Side-chain substitutions in a nanobody against a Rhizobiaceae ASCH domain protein

A glutamate, lying in a helix just beyond a loop, placed a negative charge among the largely nonpolar side chains of the binding site. The target was an ASCH domain-containing protein from Rhizobiaceae, and the binder was a 115-residue nanobody. All structures were modelled, and every effect reported rests on a computed assessment of the interface, not on measurement.

Target sequence: MTQEIGLAEQFIPLINAGVKTATVRMGRRRYEIGPAELVTRKTRIPIMIEHVSFRQFSELTEQDAKLDGFAHRDELLQTLQTFYPSIELSSPVTIVRFIRV

Starting nanobody: QVQLVESGGALVQPGGSLRLSCAASGFTDSPFIVRWYRQAPGKEREWVAGMILFLGLTSYEDSVKGRFTISRDDARNTVYLQMNSLKPEDTAVYYCNVISGGNYWGQGTQVTVSS

Here is the predicted structure of the unmutated complex.
């Protein structure tokens, strides 16, 4: 059974451009190293999960932002606040690193 | 075929202003993220300003905040960087970067701030 990771359709161009190789999800979410799919309402992109880590929202770094396809930390944080309006500084987040297959 | 062409770089005195332009052509998709980077001699290329279009989000590197403004003209398919209160440390080659179905870079335009 292949794991699925939700993705807003608007981020597919970052995946296609090769600049997005990680995704940040609100909560401590369980993912296993191995096959998965990035899933939108219209598209499925096969990936291989290579690393899973956990932080608090306030602990996200410049490197976390760059792997997620952003130029710096503020872009990542503001984007997450847009998608997760209830997110707080202490909220747990899961960082999933992947490659395309 | 996709092209990004920067223009507007010049030699200016400290305290002066410049507007850089990045003309985009050959894109089949609408731009999703537009950015300006700069590279001073002997330094790594650094991010200056960005615009995430579908979020309506603009952001700036701390040293340029309040002095530089990124904007876009959809009708002309052109991105701008308005640079005010220029300082010698703003001297660099400025690059346009567009994410739209791919990751595209312009060739750069030289800005020199010197008396």
């Amino acid at each position: 059974m292949t794991q699925e990771i939700g993705l807003a359709e608007q981020f597919i161009p970052l995946i296609n451009a090769g600049v997005k190789t990680a995704t940040v999800r609100m909560g401590r979410r369980r993912y296993e190293i191995g096959p998965a799919e990035l899933v939108t309402r219209k598209t499925r992109i096969p990936i291989m999960i290579e690393h899973v880590s956990f932080r608090q929202f306030s602990e996200l770094t410049e490197q976390d932002a760059k792997l997620d396809g952003f130029a710096h930390r503020d872009e990542l944080l503001q984007t997450l606040q847009t998608f997760y309006p209830s997110i707080e500084l202490s909220s747990p987040v899961t960082i999933v690193r992947f490659i395309r297959v | 075929q996709v092209q990004l062409v920067e223009s507007g770089g010049a030699l200016v005195q400290p305290g002066g202003s410049l507007r850089l332009s990045c003309a985009a052509s050959g894109f089949t998709d609408s731009p999703f993220i537009v950015r300006w980077y700069r590279q001073a001699p002997g330094k790594e290329r650094e991010w200056v300003a960005g615009m995430i279009l579908f979020l309506g989000l603009t952001s700036y590197e701390d040293s340029v905040k309040g002095r530089f403004t990124i904007s876009r003209d959809d009708a002309r398919n052109t991105v701008y960087l308005q640079m005010n209160s220029l300082k010698p440390e703003d001297t660099a080659v400025y690059y346009c970067n567009v994410i739209s179905g791919g990751n595209y870079w312009g060739q750069g335009t030289q800005v020199t701030v010197s008396s």

Numbering is sequential along each chain, not by an antibody scheme. All substitutions were in the binder. Each design was built on and compared with the reference, the best design up to that point, initially the starting nanobody.

1. L57→F + I99→L changed a CDR2 leucine that lay against target Q78 and a CDR3 isoleucine resting on target L14. On this prediction, the pair would weaken binding. No reliable pose emerged, so neither substitution could be singled out.

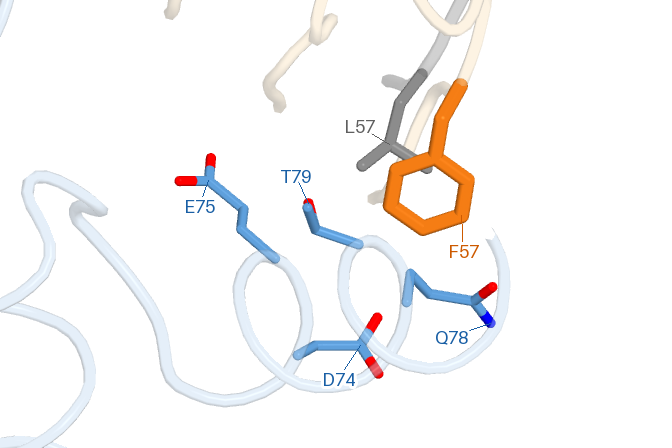
L57→F near target Q78 and T79, with the old side chain gray, the new one orange and target residues blue. Each close-up shows one of several predicted models, with close polar atoms joined by dashes; the text counts only contacts that most of the models share.

2. R35→Y + F54→H replaced a CDR1 arginine that hydrogen-bonded to the target G69 backbone, touched A71 and formed a salt bridge with E75, and a CDR2 ring against target Q10 and F11. The design was predicted to underperform the reference. Its placement was uncertain; losing the positive charge or making the ring more polar could each have contributed.

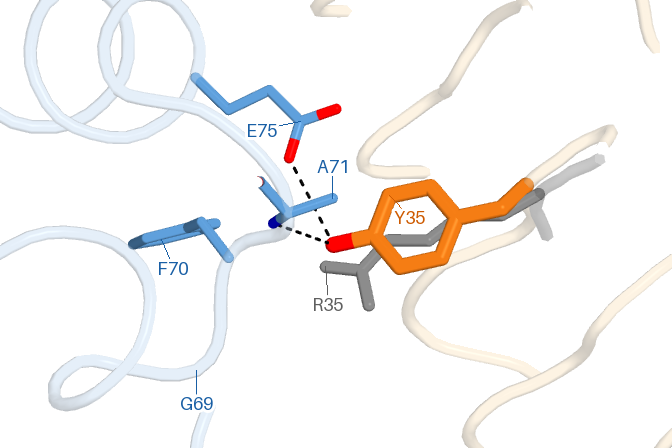
R35→Y beside target G69, A71 and E75.

3. I52→V + F54→H shortened the CDR2 side chain touching target F70 and E75 and again altered the ring at target Q10 and F11. With both applied, modelled binding was reduced. The complex was poorly defined, possibly because both substitutions removed nonpolar surface.

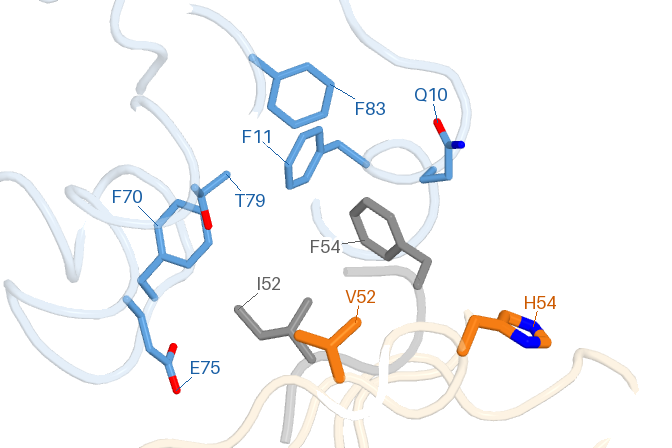
I52→V + F54→H laid onto the reference pose, near target F11, F70 and E75.

4. I33→D + L57→I altered the contacts with target L14, from CDR1, and Q78. The prediction was for weaker binding, with no dependable pose. A short, charged aspartate may have been a poor partner for the target leucine.

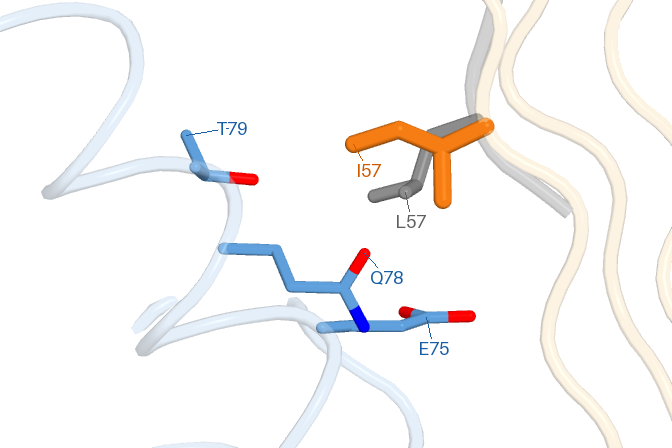
L57→I laid onto the reference pose, near target Q78 and T79.

5. I33→L + L57→I revisited the same contacts with target L14 and Q78. This binder was predicted to outbind the reference and replaced it. I57 kept the Q78 contact, L33 only grazed target L14, G69 and E75, and binder R35 and I52 lost their interactions with E75. These contacts did not explain the gain, but comparison with design 4 showed leucine was preferred to aspartate at position 33.

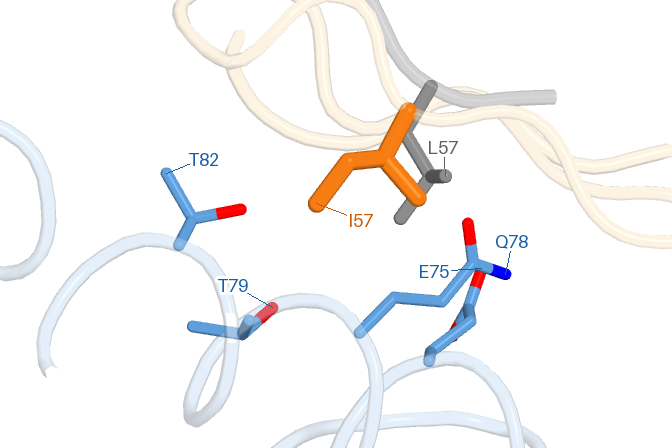
L57→I beside target Q78, T79 and T82.

6. I57→Y + S59→N + I99→V changed the isoleucines on target Q78 and L14 and a serine that brushed target D74, E75 and Q78. Predicted binding was greatly reduced, and the binder could not be placed reliably. As in design 1, a ring at 57 may have been too bulky, though it was never tested alone.

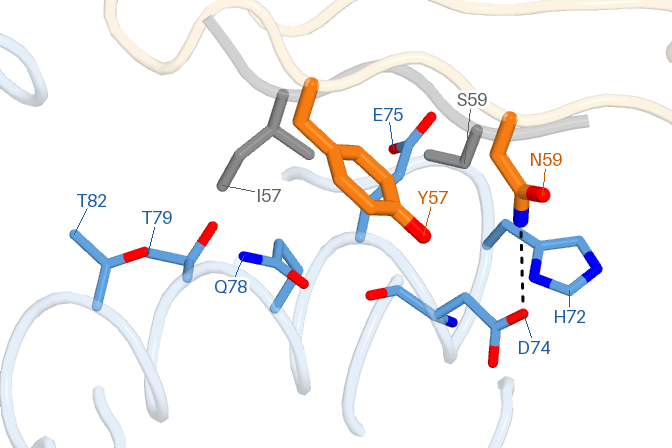
I57→Y + S59→N near target D74, E75 and Q78.

7. L55→I + I57→L exchanged isomers at the contacts with target T79 and F83, and with Q78, respectively. On this prediction, binding would be much weaker. No credible pose was found. Since the starting nanobody had accommodated L57, branching close to the backbone at 55 was the likelier problem.

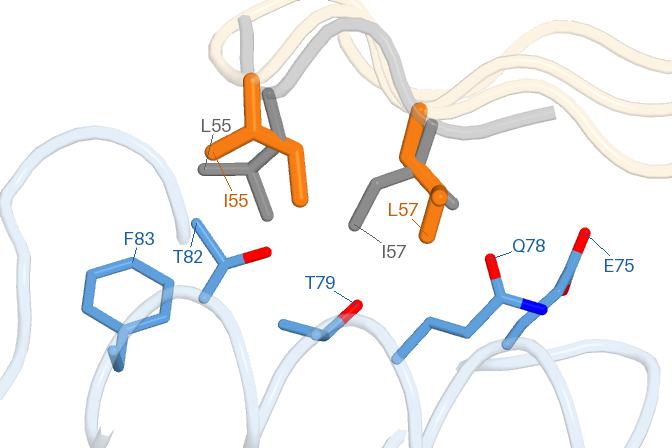
L55→I + I57→L near target Q78, T79 and F83.

8. F54→P + T58→Y + S59→D replaced the ring against target Q10, F11 and F83 and two residues lightly touching the target helix around Q78. The design fell far below the reference in predicted binding and had no settled pose. Proline may have distorted CDR2, and aspartate may have been repelled by target D74 and E75.

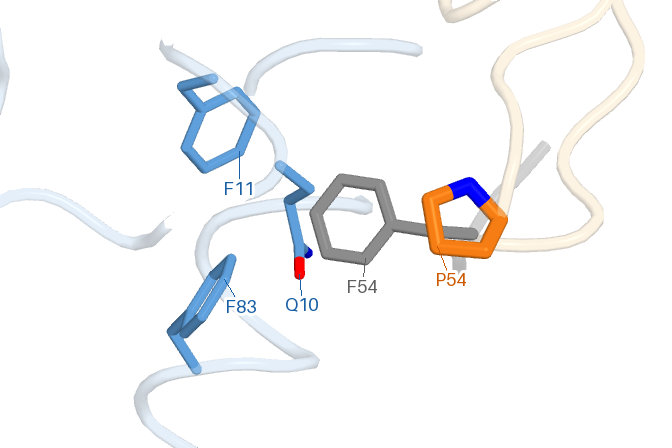
F54→P beside target Q10, F11 and F83.

9. G50→F + I52→T changed a glycine just reaching target E75 and the isoleucine on target F70. With these applied, computed binding dropped sharply and the pose became uncertain. Crowding at 50 and added polarity at 52 were both plausible causes.

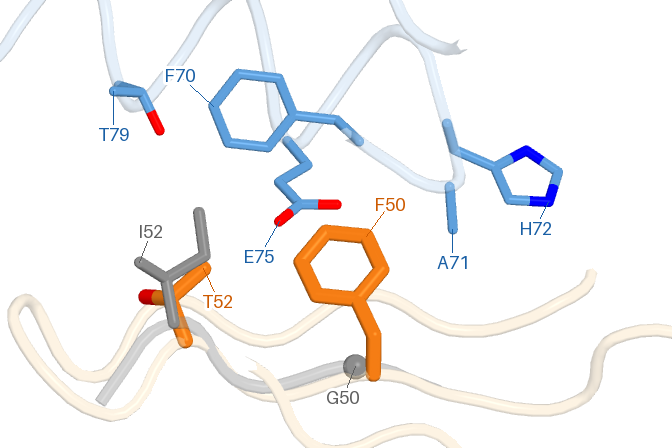
G50→F + I52→T near target F70, H72 and E75.

10. I52→V + L55→F trimmed the side chain on target F70 and enlarged the one on target T79 and F83. The prediction was for much weaker binding, without a trustworthy pose. Valine may have reached too little of F70, or the ring may have crowded the helix.

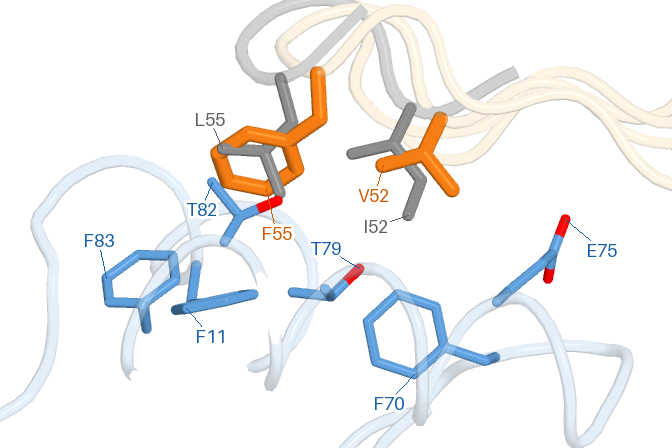
I52→V + L55→F near target F70, T79 and F83.

11. L33→E + I99→Y replaced the leucine grazing target L14, G69 and E75 and the isoleucine on L14. The binder was predicted to outbind the reference by a wide margin and succeeded it. Y99 retained L14 and hydrogen-bonded to the target G69 backbone, while binder R35 lost its bond there. Binder F32 shifted from target Q10 and P13 toward F70, I52 regained E75, and F54 reached A8. This repacking may have outweighed the like charges of binder E33 and target E75 lying close together; neither substitution could be credited alone.

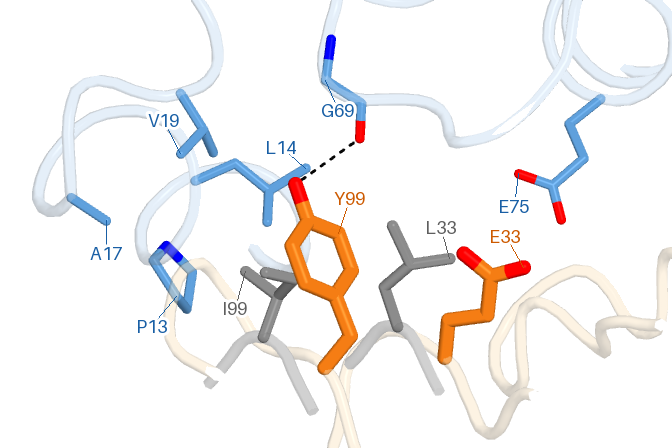
L33→E + I99→Y near target L14, G69 and E75.

12. S30→P + E33→S changed a CDR1 serine with no persistent target contact and the glutamate near target E75. Predicted binding was roughly maintained, so the reference stayed. Neither new residue held a contact. Binder R35 recovered its salt bridge and framework W47 gained target A71 and E75, but F32 lost F70, and T58 and Y99 lost hydrogen bonds to Q78 and G69. Gains and losses apparently cancelled.

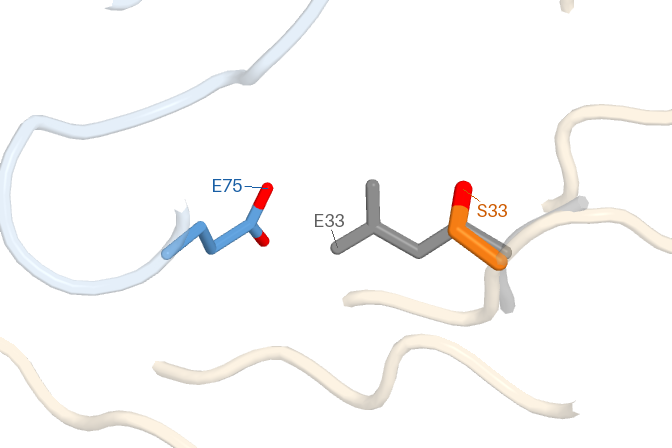
E33→S beside target E75.

13. S30→P + F32→V altered the same serine and the CDR1 ring against target F11, L14 and F70. On this prediction, the pair would weaken binding greatly, leaving no reliable pose. Proline had been tolerated in design 12, suggesting that valine fitted poorly in this particular background.

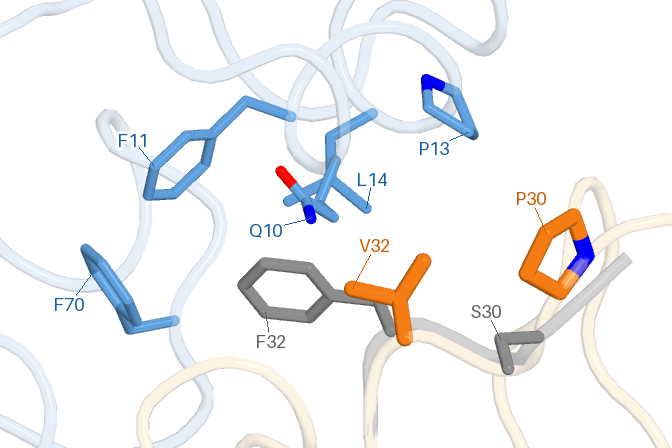
S30→P + F32→V laid onto the reference pose, near target F11, L14 and F70.

14. F32→W + S100→N + G101→T enlarged that ring and two CDR3 residues skimming target P13 and L14, with G101 also near A17 and V19. The design was predicted to underperform the reference badly. Its position was unresolved, perhaps because the added bulk did not fit.

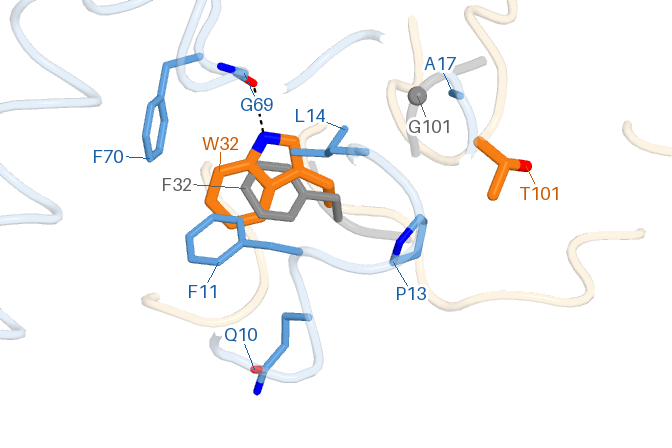
F32→W + G101→T near target F11, P13, L14 and A17.

15. F32→I + F54→L removed the ring on target F11, L14 and F70 and the ring on target A8, Q10 and F11. Modelled binding was much reduced, with no convincing pose. Losing both aromatic partners of target F11 may have loosened the packing.

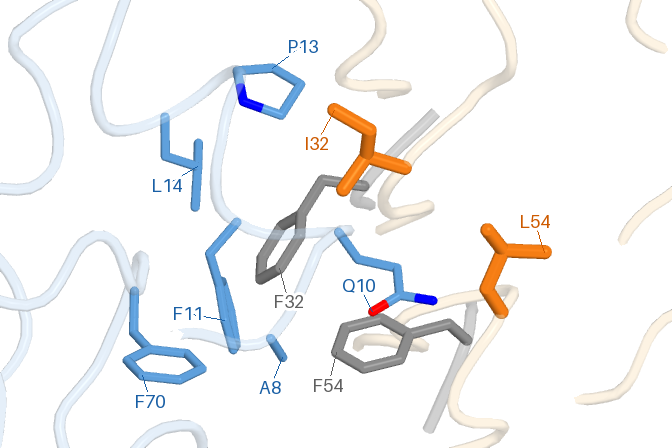
F32→I + F54→L near target Q10, F11 and L14.

16. S30→P + F32→V + Y99→I repeated design 13 and also replaced the tyrosine that touched target L14 and bonded to G69. The prediction was for stronger binding, and this design became the reference. V32 lay against target F11, P13 and L14, I99 kept L14, and P30 brushed P13. Binder D29 gained P13 and E33 gained L14 and F70, while F54 lost A8. Only Y99→I separated this from design 13, so it made the difference in this background, perhaps by letting CDR1 settle around L14.

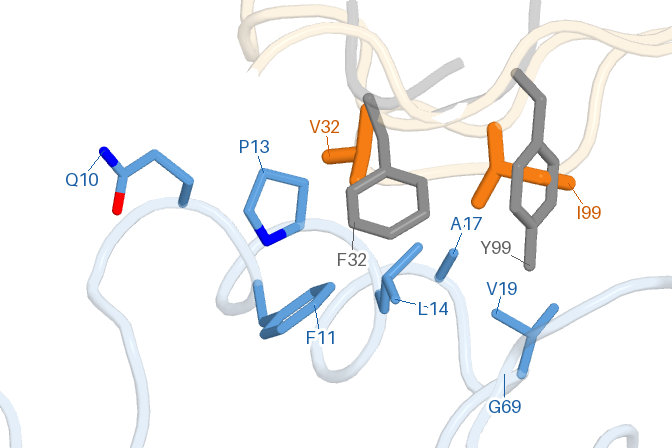
F32→V + Y99→I near target F11, P13 and L14.

17. P30→I + L55→W + S59→K changed the proline near target P13, the leucine on T79 and F83, and a serine now hydrogen-bonded to target D74. The binder fell well short of the reference in predicted binding and lacked a dependable pose. Tryptophan's bulk or the loss of the serine bond could have been responsible.

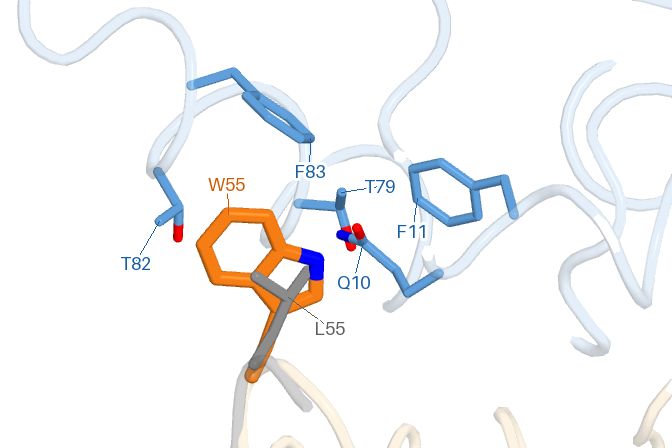
L55→W beside target T79, T82 and F83.

18. P30→T + I99→F + G101→E replaced that proline, the isoleucine on target L14, and a glycine whose backbone hydrogen-bonded to those of target P13 and A17. With these applied, predicted binding was greatly reduced. F99 touched target P13, L14 and A17, E101 touched P13, and T30 held no contact. Binder F54 regained A8, but the glycine's bonds disappeared, D29 lost P13, and V32 lost F11 and L14. The larger CDR3 side chains may have displaced CDR1.

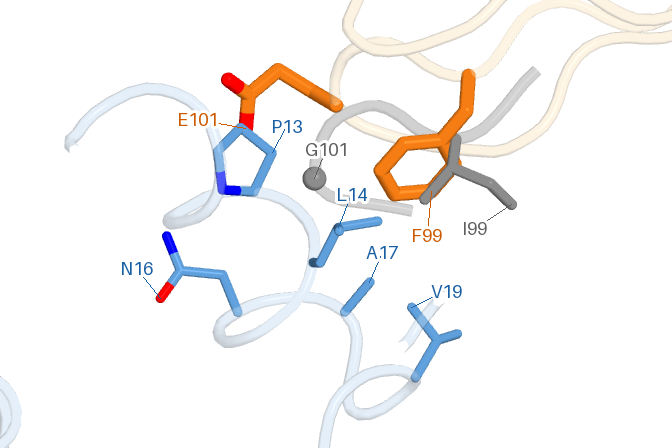
I99→F + G101→E near target P13, L14 and A17.

Design 16 was the best overall, with a confidently modelled interface and predicted binding far above the start. It carried S30→P + F32→V + I33→E + L57→I.

Final nanobody: QVQLVESGGALVQPGGSLRLSCAASGFTDPPVEVRWYRQAPGKEREWVAGMILFLGITSYEDSVKGRFTISRDDARNTVYLQMNSLKPEDTAVYYCNVISGGNYWGQGTQVTVSS

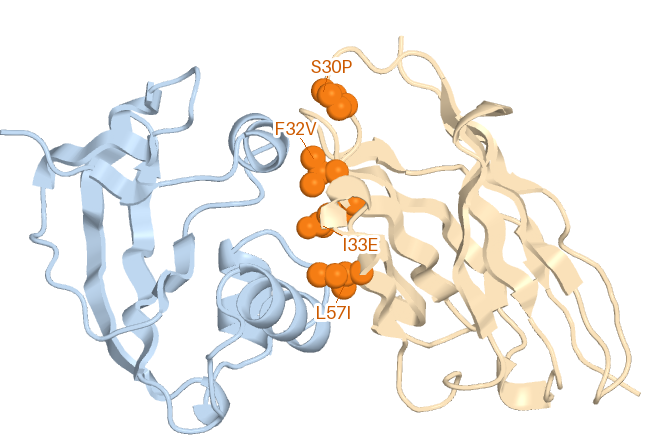
The final complex, with the target pale blue, the binder pale orange and side chains differing from the start as orange spheres.

The predictions favored matched nonpolar side chains around target F11, P13 and L14: binder V32 with I99, or F32 with Y99, but not V32 with Y99. They favored aromatic F54 on target Q10 and F11, and aliphatic I52 on F70, L55 on T79 and F83, and I57 on Q78 and T79. In the final model, binder R35 and W47 held the target loop from G69 to H72, the small S59 bonded to D74, and the backbones of T58 and G101 bonded to Q78 and to P13 and A17, respectively. Glutamate at 33 was acceptable despite target E75. The predictions argued against aspartate at 33, rings at 55 or 57, side chains in place of G50 or G101, and replacing R35, I52 or F54, although each was tested only alongside other substitutions.